Researcher: The target is a putative tick transposon protein from Ixodidae: MTMFNEITKHYKLQRRVYSPPHHKLNRAQSVQWRQLQTKSYRNLALLHAMYPEIYATAQCKDCKARASLEHILWECQVLNHSNENAASTDSLRARWLAVLLSSVLDDQLWAIQRAEEAARRQDLLADT

The starting design is an 87-residue minibinder: SSAEDIRRLIELFRRAEEMIERGASKDEFMNALGRIAMIMLEIEPEDIIFSLYGRLMDAVSSGDRKEQLKYVREIIEELEEELERLS

Folding the sequences together gives this model.
Amino acid sequence: MTMFNEITKHYKLQRRVYSPPHHKLNRAQSVQWRQLQTKSYRNLALLHAMYPEIYATAQCKDCKARASLEHILWECQVLNHSNENAASTDSLRARWLAVLLSSVLDDQLWAIQRAEEAARRQDLLADT
Amino acid sequence: SSAEDIRRLIELFRRAEEMIERGASKDEFMNALGRIAMIMLEIEPEDIIFSLYGRLMDAVSSGDRKEQLKYVREIIEELEEELERLS
């Protein structure tokens, strides 16, 4: 029982290790990938907590809820409502969680592009 | 990238552990976590540290203090093992 439980624990930990940034990502993209994994990609909840003199509120620009990374990526009903092709909140969450475990370049690029779009909607990223 | 960098991370995670145990305010805790994330991006510890940190952050989002303590302690253990390999 104890030995089996320890083996299962190690197996689960190894299978859920986040993939490093794909080698074809440039340096900025590699940093963004790690920011997604640490939930430190720019979001108002974090920026308000760290720099309240610059970011006076943690509230989502599109609604009044706390603008955590999860909020701007898949939880915000205003953001999801305005995207007619968006899956349900649970479906989008599941896709994000699967993508964050992926070593495939296109998955990592998808995540980075979607995060940039979300940050831009919150006025946290200059137009590019 | 050095033993000094790993010791710095261990100290920061021990402070985070203390915050979880005493129930520090949301603002204080999030500030500490944001600082840790920035330092991890600079130091670039092993992939397992990033994965365990992600699980810690999931436990923070869910408000599960037992899981938060579990993962912060696992991170410290992994960092101590990395430090030993560097010495």

What does the site look like?

Modeller: It mixes charged side chains, packing surfaces and accessible backbone. Binder helix 3 supplies most contacts: Asp47 and Asp58 form salt bridges with target Arg34 and Lys39, Phe50 and Tyr53 rest on target Thr38, and Ser51 and Arg55 hydrogen-bond to the target's backbone. Binder Leu41 adds packing from helix 2, and Glu44, in the following loop, pairs with target Arg27. These structures, like every effect on binding discussed here, come from computation rather than experiment.

Researcher: What happens in the first step, with the binder replacements G34A and E44Q?

Modeller: The pair ranks far worse than the start. Ala34, in helix 2, sits more snugly against target Leu46 and Met50 than glycine does, but neutral Gln44 gives up the salt bridge to target Arg27. Either replacement could be responsible.

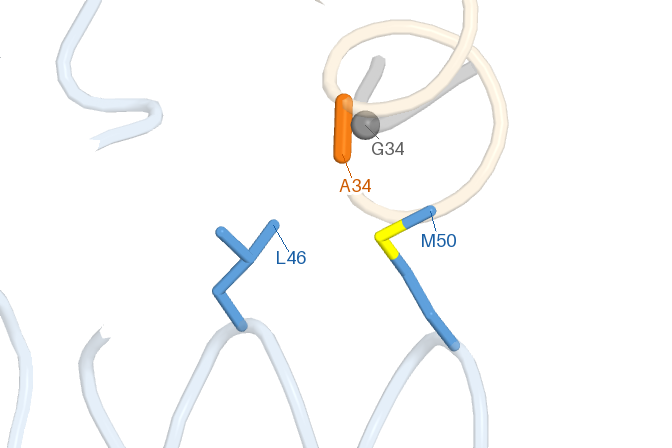
G34A near target Leu46 and Met50, with the old side chain gray, the new one orange and target residues blue. Throughout, dashed lines are the polar contacts of just the one model drawn; a bond that most other predictions lack is treated as absent in the text.

Researcher: And L41F with F50R?

Modeller: This scores far below the start, which remains the incumbent, or best design so far. Originally, binder Leu41 lies against target Arg34 and Gln35, and Phe50 against target Arg34 and Thr38. The variant cannot be placed reliably. Putting a positive charge beside target Arg34 is a plausible problem, though the bulkier Phe41 may contribute.

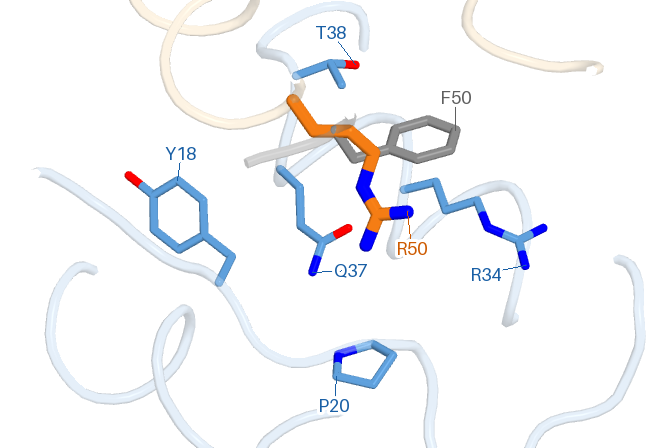
F50R with target Tyr18, Pro20, Arg34, Gln37 and Thr38.

Researcher: What does S51A do alone?

Modeller: It ranks worse. Binder Ser51 touches target Val17 and hydrogen-bonds to the backbone of target Tyr18, whereas alanine only grazes both. Losing the hydroxyl probably explains the cost, despite a new hydrogen bond from binder Asp58 to target Tyr18.

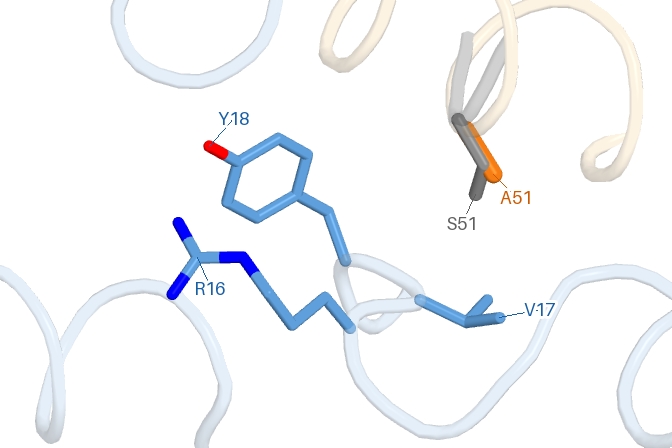
S51A beside target Arg16, Val17 and Tyr18.

Researcher: How about G34Q with E74Q?

Modeller: That is computed to be strongly unfavorable. Gln34 loses glycine's light contact with target Leu46 and Met50, while position 74, in helix 4, makes no lasting contact either way. The binder shifts, and its Glu44 salt bridge breaks. Position 34 may have little room for a side chain, although neither step there isolates it.

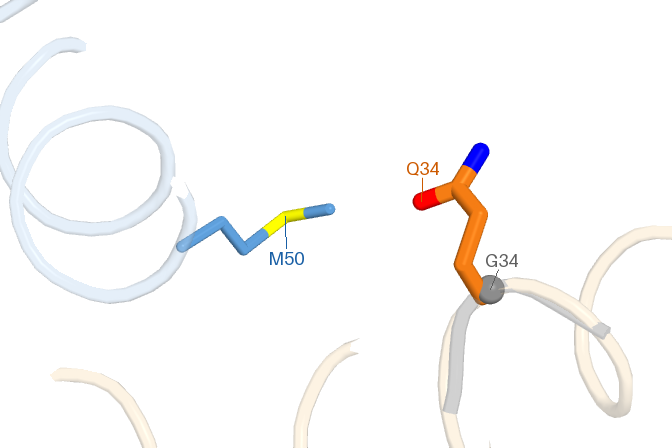
G34Q near target Met50, with the old binder laid onto the new pose.

Researcher: What about R55K and S62A, both in helix 3?

Modeller: By the model, this variant is much less likely to bind. Binder Arg55 lies against target Leu13 and Arg16 and hydrogen-bonds to their backbones. Lysine holds none of this, the binder sits differently, and Ala62 merely brushes target Arg66. Lysine keeps the charge, so arginine's branched set of hydrogen-bond donors may be what matters.

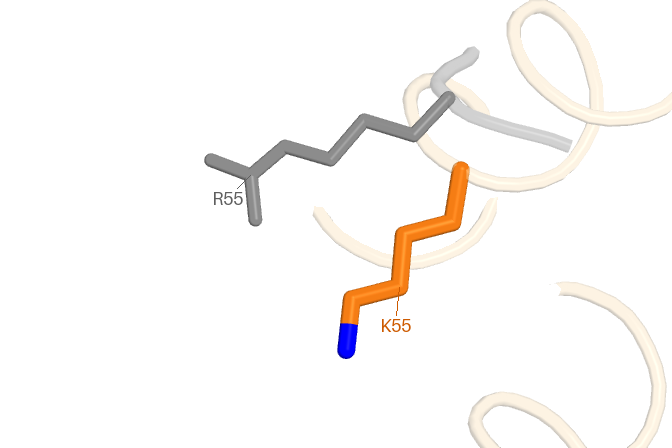
R55K, with the old binder laid onto the new pose and no target residue close enough to draw.

Researcher: And R55Q together with M57F?

Modeller: They score below the incumbent. Gln55 still touches and hydrogen-bonds to target Arg16 but no longer reaches target Leu13. Phe57 rests on target Lys39, as methionine does. Glutamine's shorter reach is a reasonable suspect, though the two effects cannot be separated.

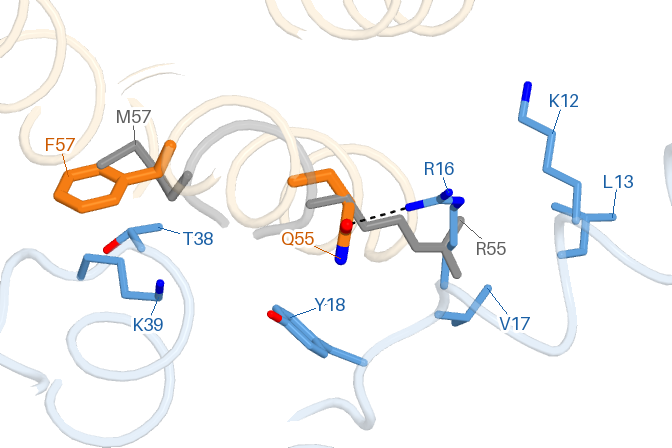
R55Q and M57F amid target residues including Leu13, Arg16 and Lys39.

Researcher: How does F50L fare with S61R?

Modeller: It ranks far worse. In the incumbent, Phe50 covers target Arg34 and Thr38, and Ser61, further along helix 3, hydrogen-bonds to target Lys39 and Glu70. No dependable arrangement emerges for the variant. Losing the flat ring could hurt, as could bringing a long positive side chain near target Lys39.

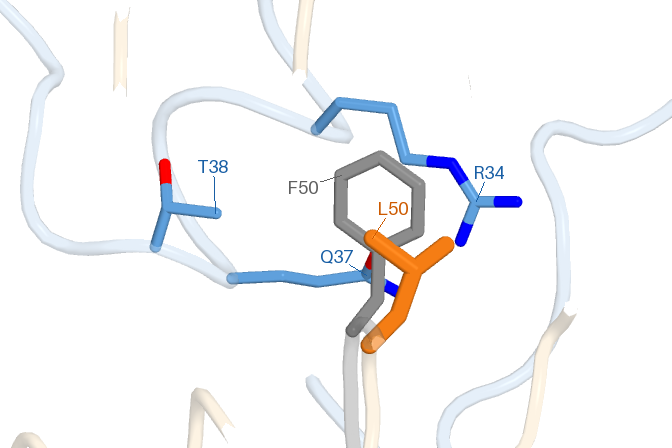
F50L by target Arg34, Gln37 and Thr38, with the variant laid onto the earlier design's pose.

Researcher: What comes of K26Y, in helix 2?

Modeller: It ranks better and becomes the incumbent. Binder Lys26 puts a positive charge near target Arg66, whereas tyrosine packs against that arginine, presumably trading repulsion for a useful contact. The same helix engages further: binder Met30 meets target Leu46 and Ala49, and binder Asn31 meets target Met50.

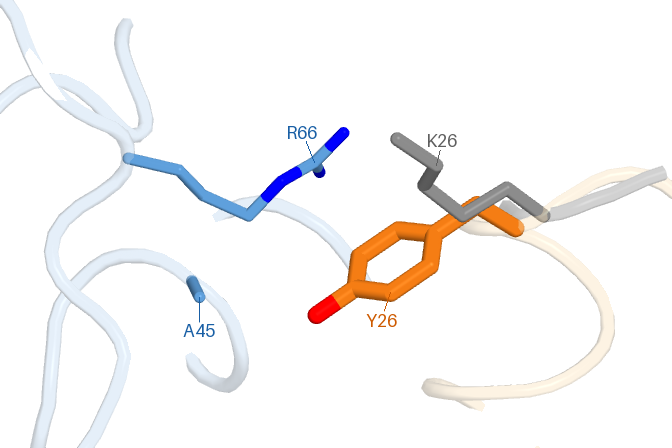
K26Y with target Ala45 and Arg66.

Researcher: With Tyr26 carried forward, what does M57D do?

Modeller: It scores far below the new incumbent. Binder Met57 lies along target Lys39, and with aspartate the complex has no trustworthy structure. An acid near lysine sounds attractive, but lysine also has a long hydrocarbon stem, which methionine probably covers better than a short, charged side chain can.

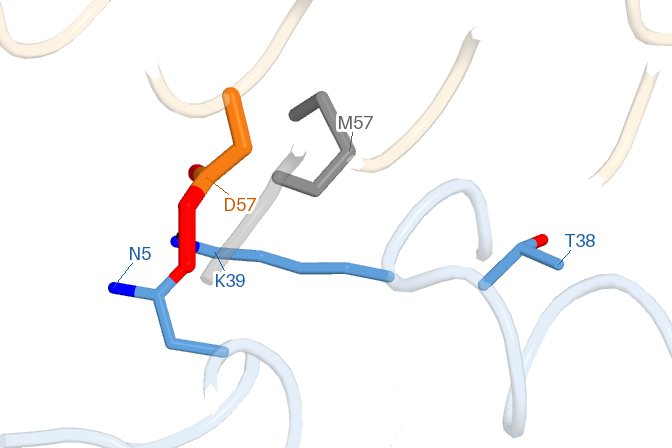
M57D with target Asn5, Thr38 and Lys39.

Researcher: And R35L, in helix 2?

Modeller: The replacement is computed to be unfavorable. Both side chains only skim target Met50. Elsewhere, binder Arg55 stops packing against target Arg16, while binder Asp58 is no longer close to the like-charged target Glu70. These mixed changes offer no clear explanation.

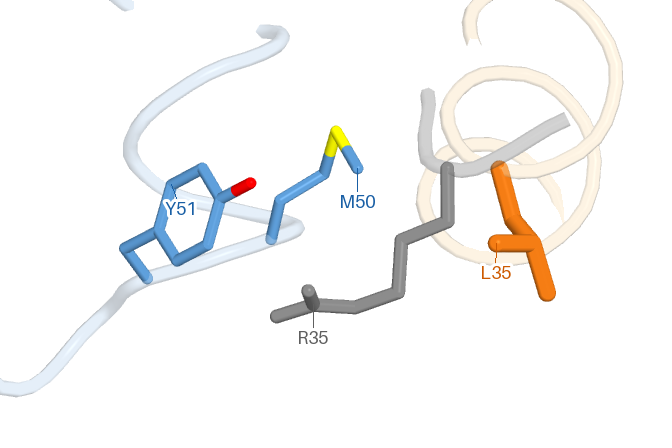
R35L near target Met50 and Tyr51.

Researcher: What about E44P combined with R55K?

Modeller: The model makes binding much less likely. The replacements remove the acid paired with target Arg27 and the arginine bonded to the backbone of target Leu13 and Arg16. Proline may also constrain the loop. The variant's placement is too uncertain to read new contacts or divide the blame.

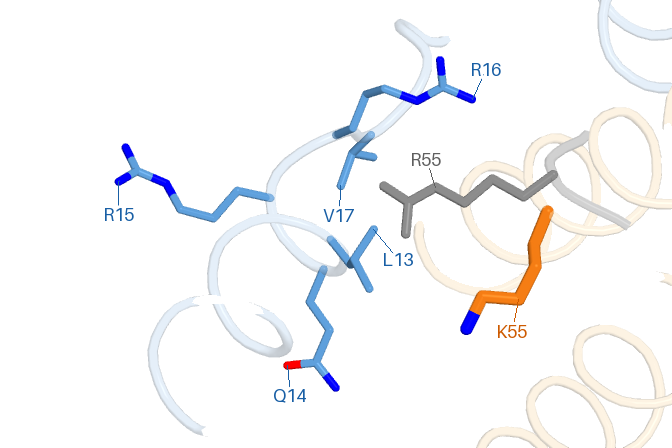
R55K beside target Leu13 through Val17, with the variant laid onto the earlier design's pose.

Researcher: How does S51T compare?

Modeller: It ranks about level, so serine stays. Threonine keeps the hydrogen bond to the backbone of target Tyr18 and adds packing there and on target Val17, while binder Arg55 loses its hold on target Arg16. Taken with the alanine result, this suggests that the hydroxyl is the useful feature.

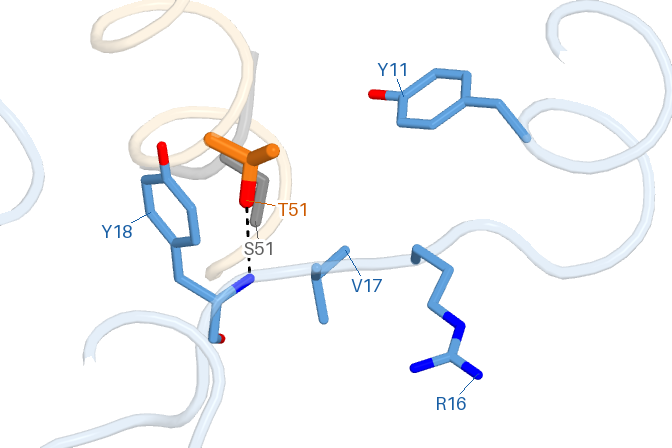
S51T with target Tyr11, Arg16, Val17 and Tyr18.

Researcher: What happens with F29L and Y53H?

Modeller: Together they score above the incumbent, and both are carried forward. His53 keeps tyrosine's packing on target Thr38 and adds a hydrogen bond to its backbone. Binder Arg35 gains a bond to the backbone of target Met50, and binder Ile48 meets target Val17, although binder Met30 leaves target Ala49. Histidine's ring nitrogens offer a tempting explanation, but position 29, despite having no stable target contact, could alter how helix 2 settles.

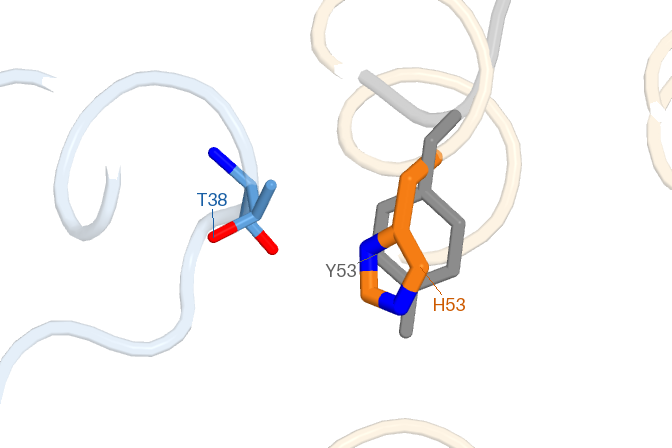
Y53H beside target Thr38.

Researcher: From there, what do I49V and F50Y do?

Modeller: The ranking hardly moves, and neither is kept. Binder position 49 has no persistent target contact before or after. Tyr50 lies on target Arg34 and Thr38 just as phenylalanine does, suggesting that either aromatic ring serves.

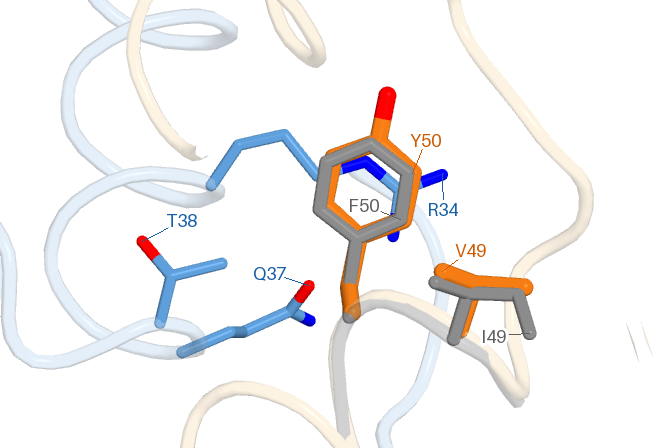
F50Y and I49V with target Arg34, Gln37 and Thr38.

Researcher: And L41M?

Modeller: It scores about the same, leaving leucine in place. Both side chains nestle against target Val31, Arg34 and Gln35, so this patch seems to accept either of these similarly sized nonpolar residues.

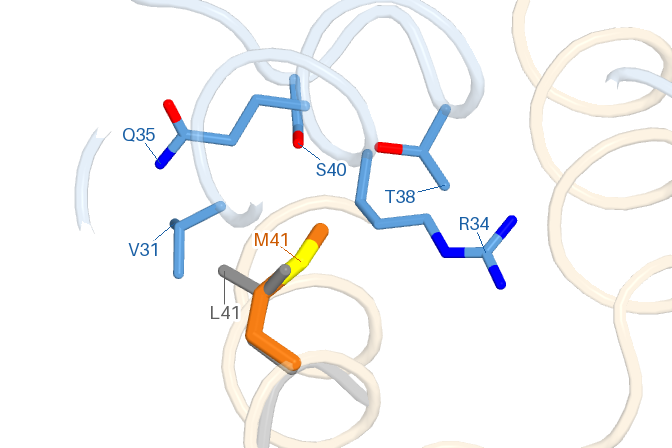
L41M among target Val31, Arg34, Gln35, Thr38 and Ser40.

Researcher: What about K70Y, in helix 4?

Modeller: It is computed to be roughly neutral and is not adopted. The binder's lysine makes no lasting contact, and tyrosine only brushes target Lys12. The position is probably too peripheral for this replacement to matter.

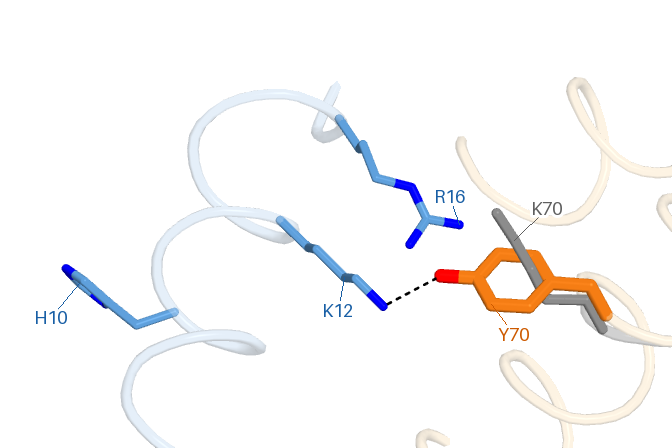
K70Y near target His10, Lys12 and Arg16.

Researcher: How does G54Q, in helix 3, turn out?

Modeller: It ranks far worse. Glycine lightly touches target Gln37, Thr38 and Lys39. Glutamine hydrogen-bonds to target Tyr18 and packs against it and target Gln37, and binder Glu78 gains a salt bridge to target Lys12. However, binder Ile48 and Ser51 lose packing on target Val17 and Tyr18, and binder His53 loses its backbone bond to target Thr38. The added bulk seems to make contacts at the expense of the helix's close fit.

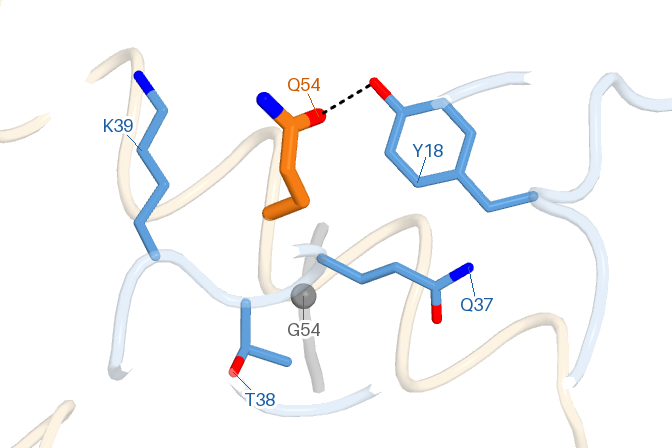
G54Q with target Tyr18, Gln37, Thr38 and Lys39.

Researcher: What does F50Y do by itself?

Modeller: By the model, binding is about as likely as before, so phenylalanine stays. Tyrosine retains the packing on target Arg34 and Thr38 and also reaches target Gln37. Binder Glu44 loses its salt bridge to target Arg27, which suggests that this bridge can be spared or compensated for.

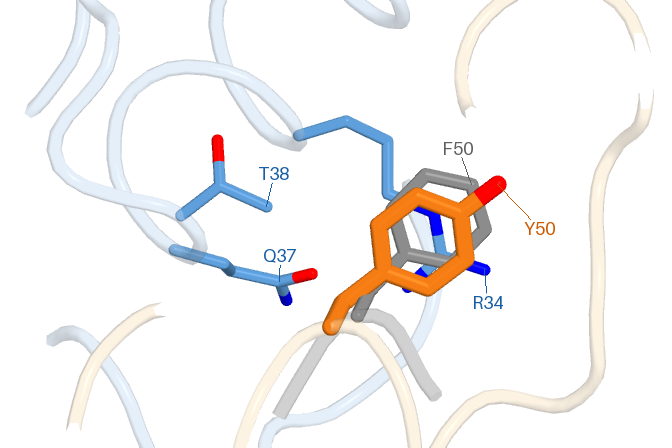
F50Y beside target Arg34, Gln37 and Thr38.

Researcher: And I48E, in helix 3?

Modeller: It roughly ties with the incumbent and is not kept. Glutamate rests on target Val17 as isoleucine does, perhaps using its hydrocarbon portion while its charge faces water.

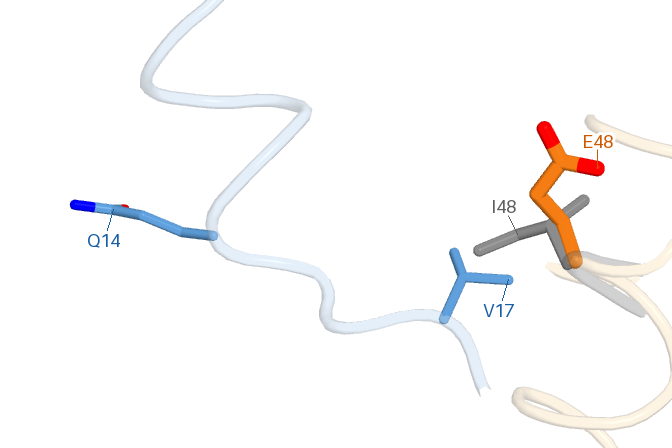
I48E near target Gln14 and Val17.

Researcher: Which design ranks best overall?

Modeller: The one carrying K26Y, F29L and Y53H. It ranks better than the start, and its interface is predicted with confidence.

Its sequence is: SSAEDIRRLIELFRRAEEMIERGASYDELMNALGRIAMIMLEIEPEDIIFSLHGRLMDAVSSGDRKEQLKYVREIIEELEEELERLS

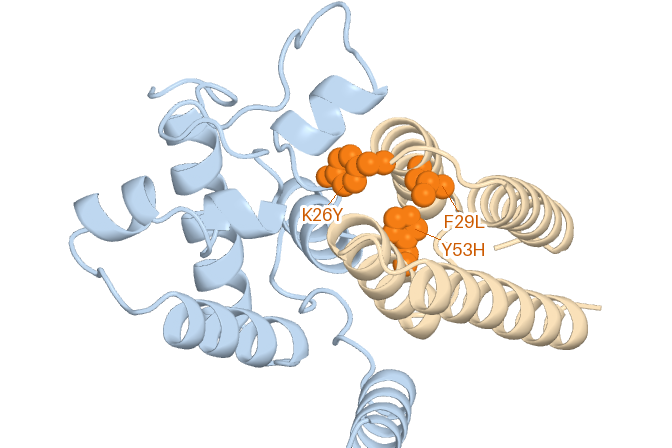
The whole final complex, with the target pale blue, the binder pale orange and side chains that differ from the start as orange spheres.

Researcher: So what does this target want from a binder?

Modeller: The predictions favor a closely seated helix 3 that combines packing with hydrogen bonds to the target's backbone. On the binder, that means phenylalanine or tyrosine at 50 against target Arg34 and Thr38, a small hydroxyl side chain at 51 for target Tyr18, glycine at 54, arginine at 55 for target Leu13 and Arg16, and a nonpolar residue such as methionine at 57 along target Lys39. Histidine at 53 is favored in company with leucine at 29. Binder Asp47 and Asp58 supply salt bridges to target Arg34 and Lys39, although no step replaces them.

On helix 2, the predictions prefer tyrosine to lysine at 26, opposite target Arg66, and arginine to leucine at 35, and they accept leucine or methionine at 41. Elsewhere on the binder, positions 48 and 70 show some tolerance.

The clearest things to avoid are removing the hydroxyl at 51, filling position 54 with glutamine and putting aspartate at 57. Paired replacements also caution, less decisively, against enlarging binder Gly34, removing the ring at 50 or exchanging binder Arg55, even for lysine. A new contact has to be weighed against the ones it displaces.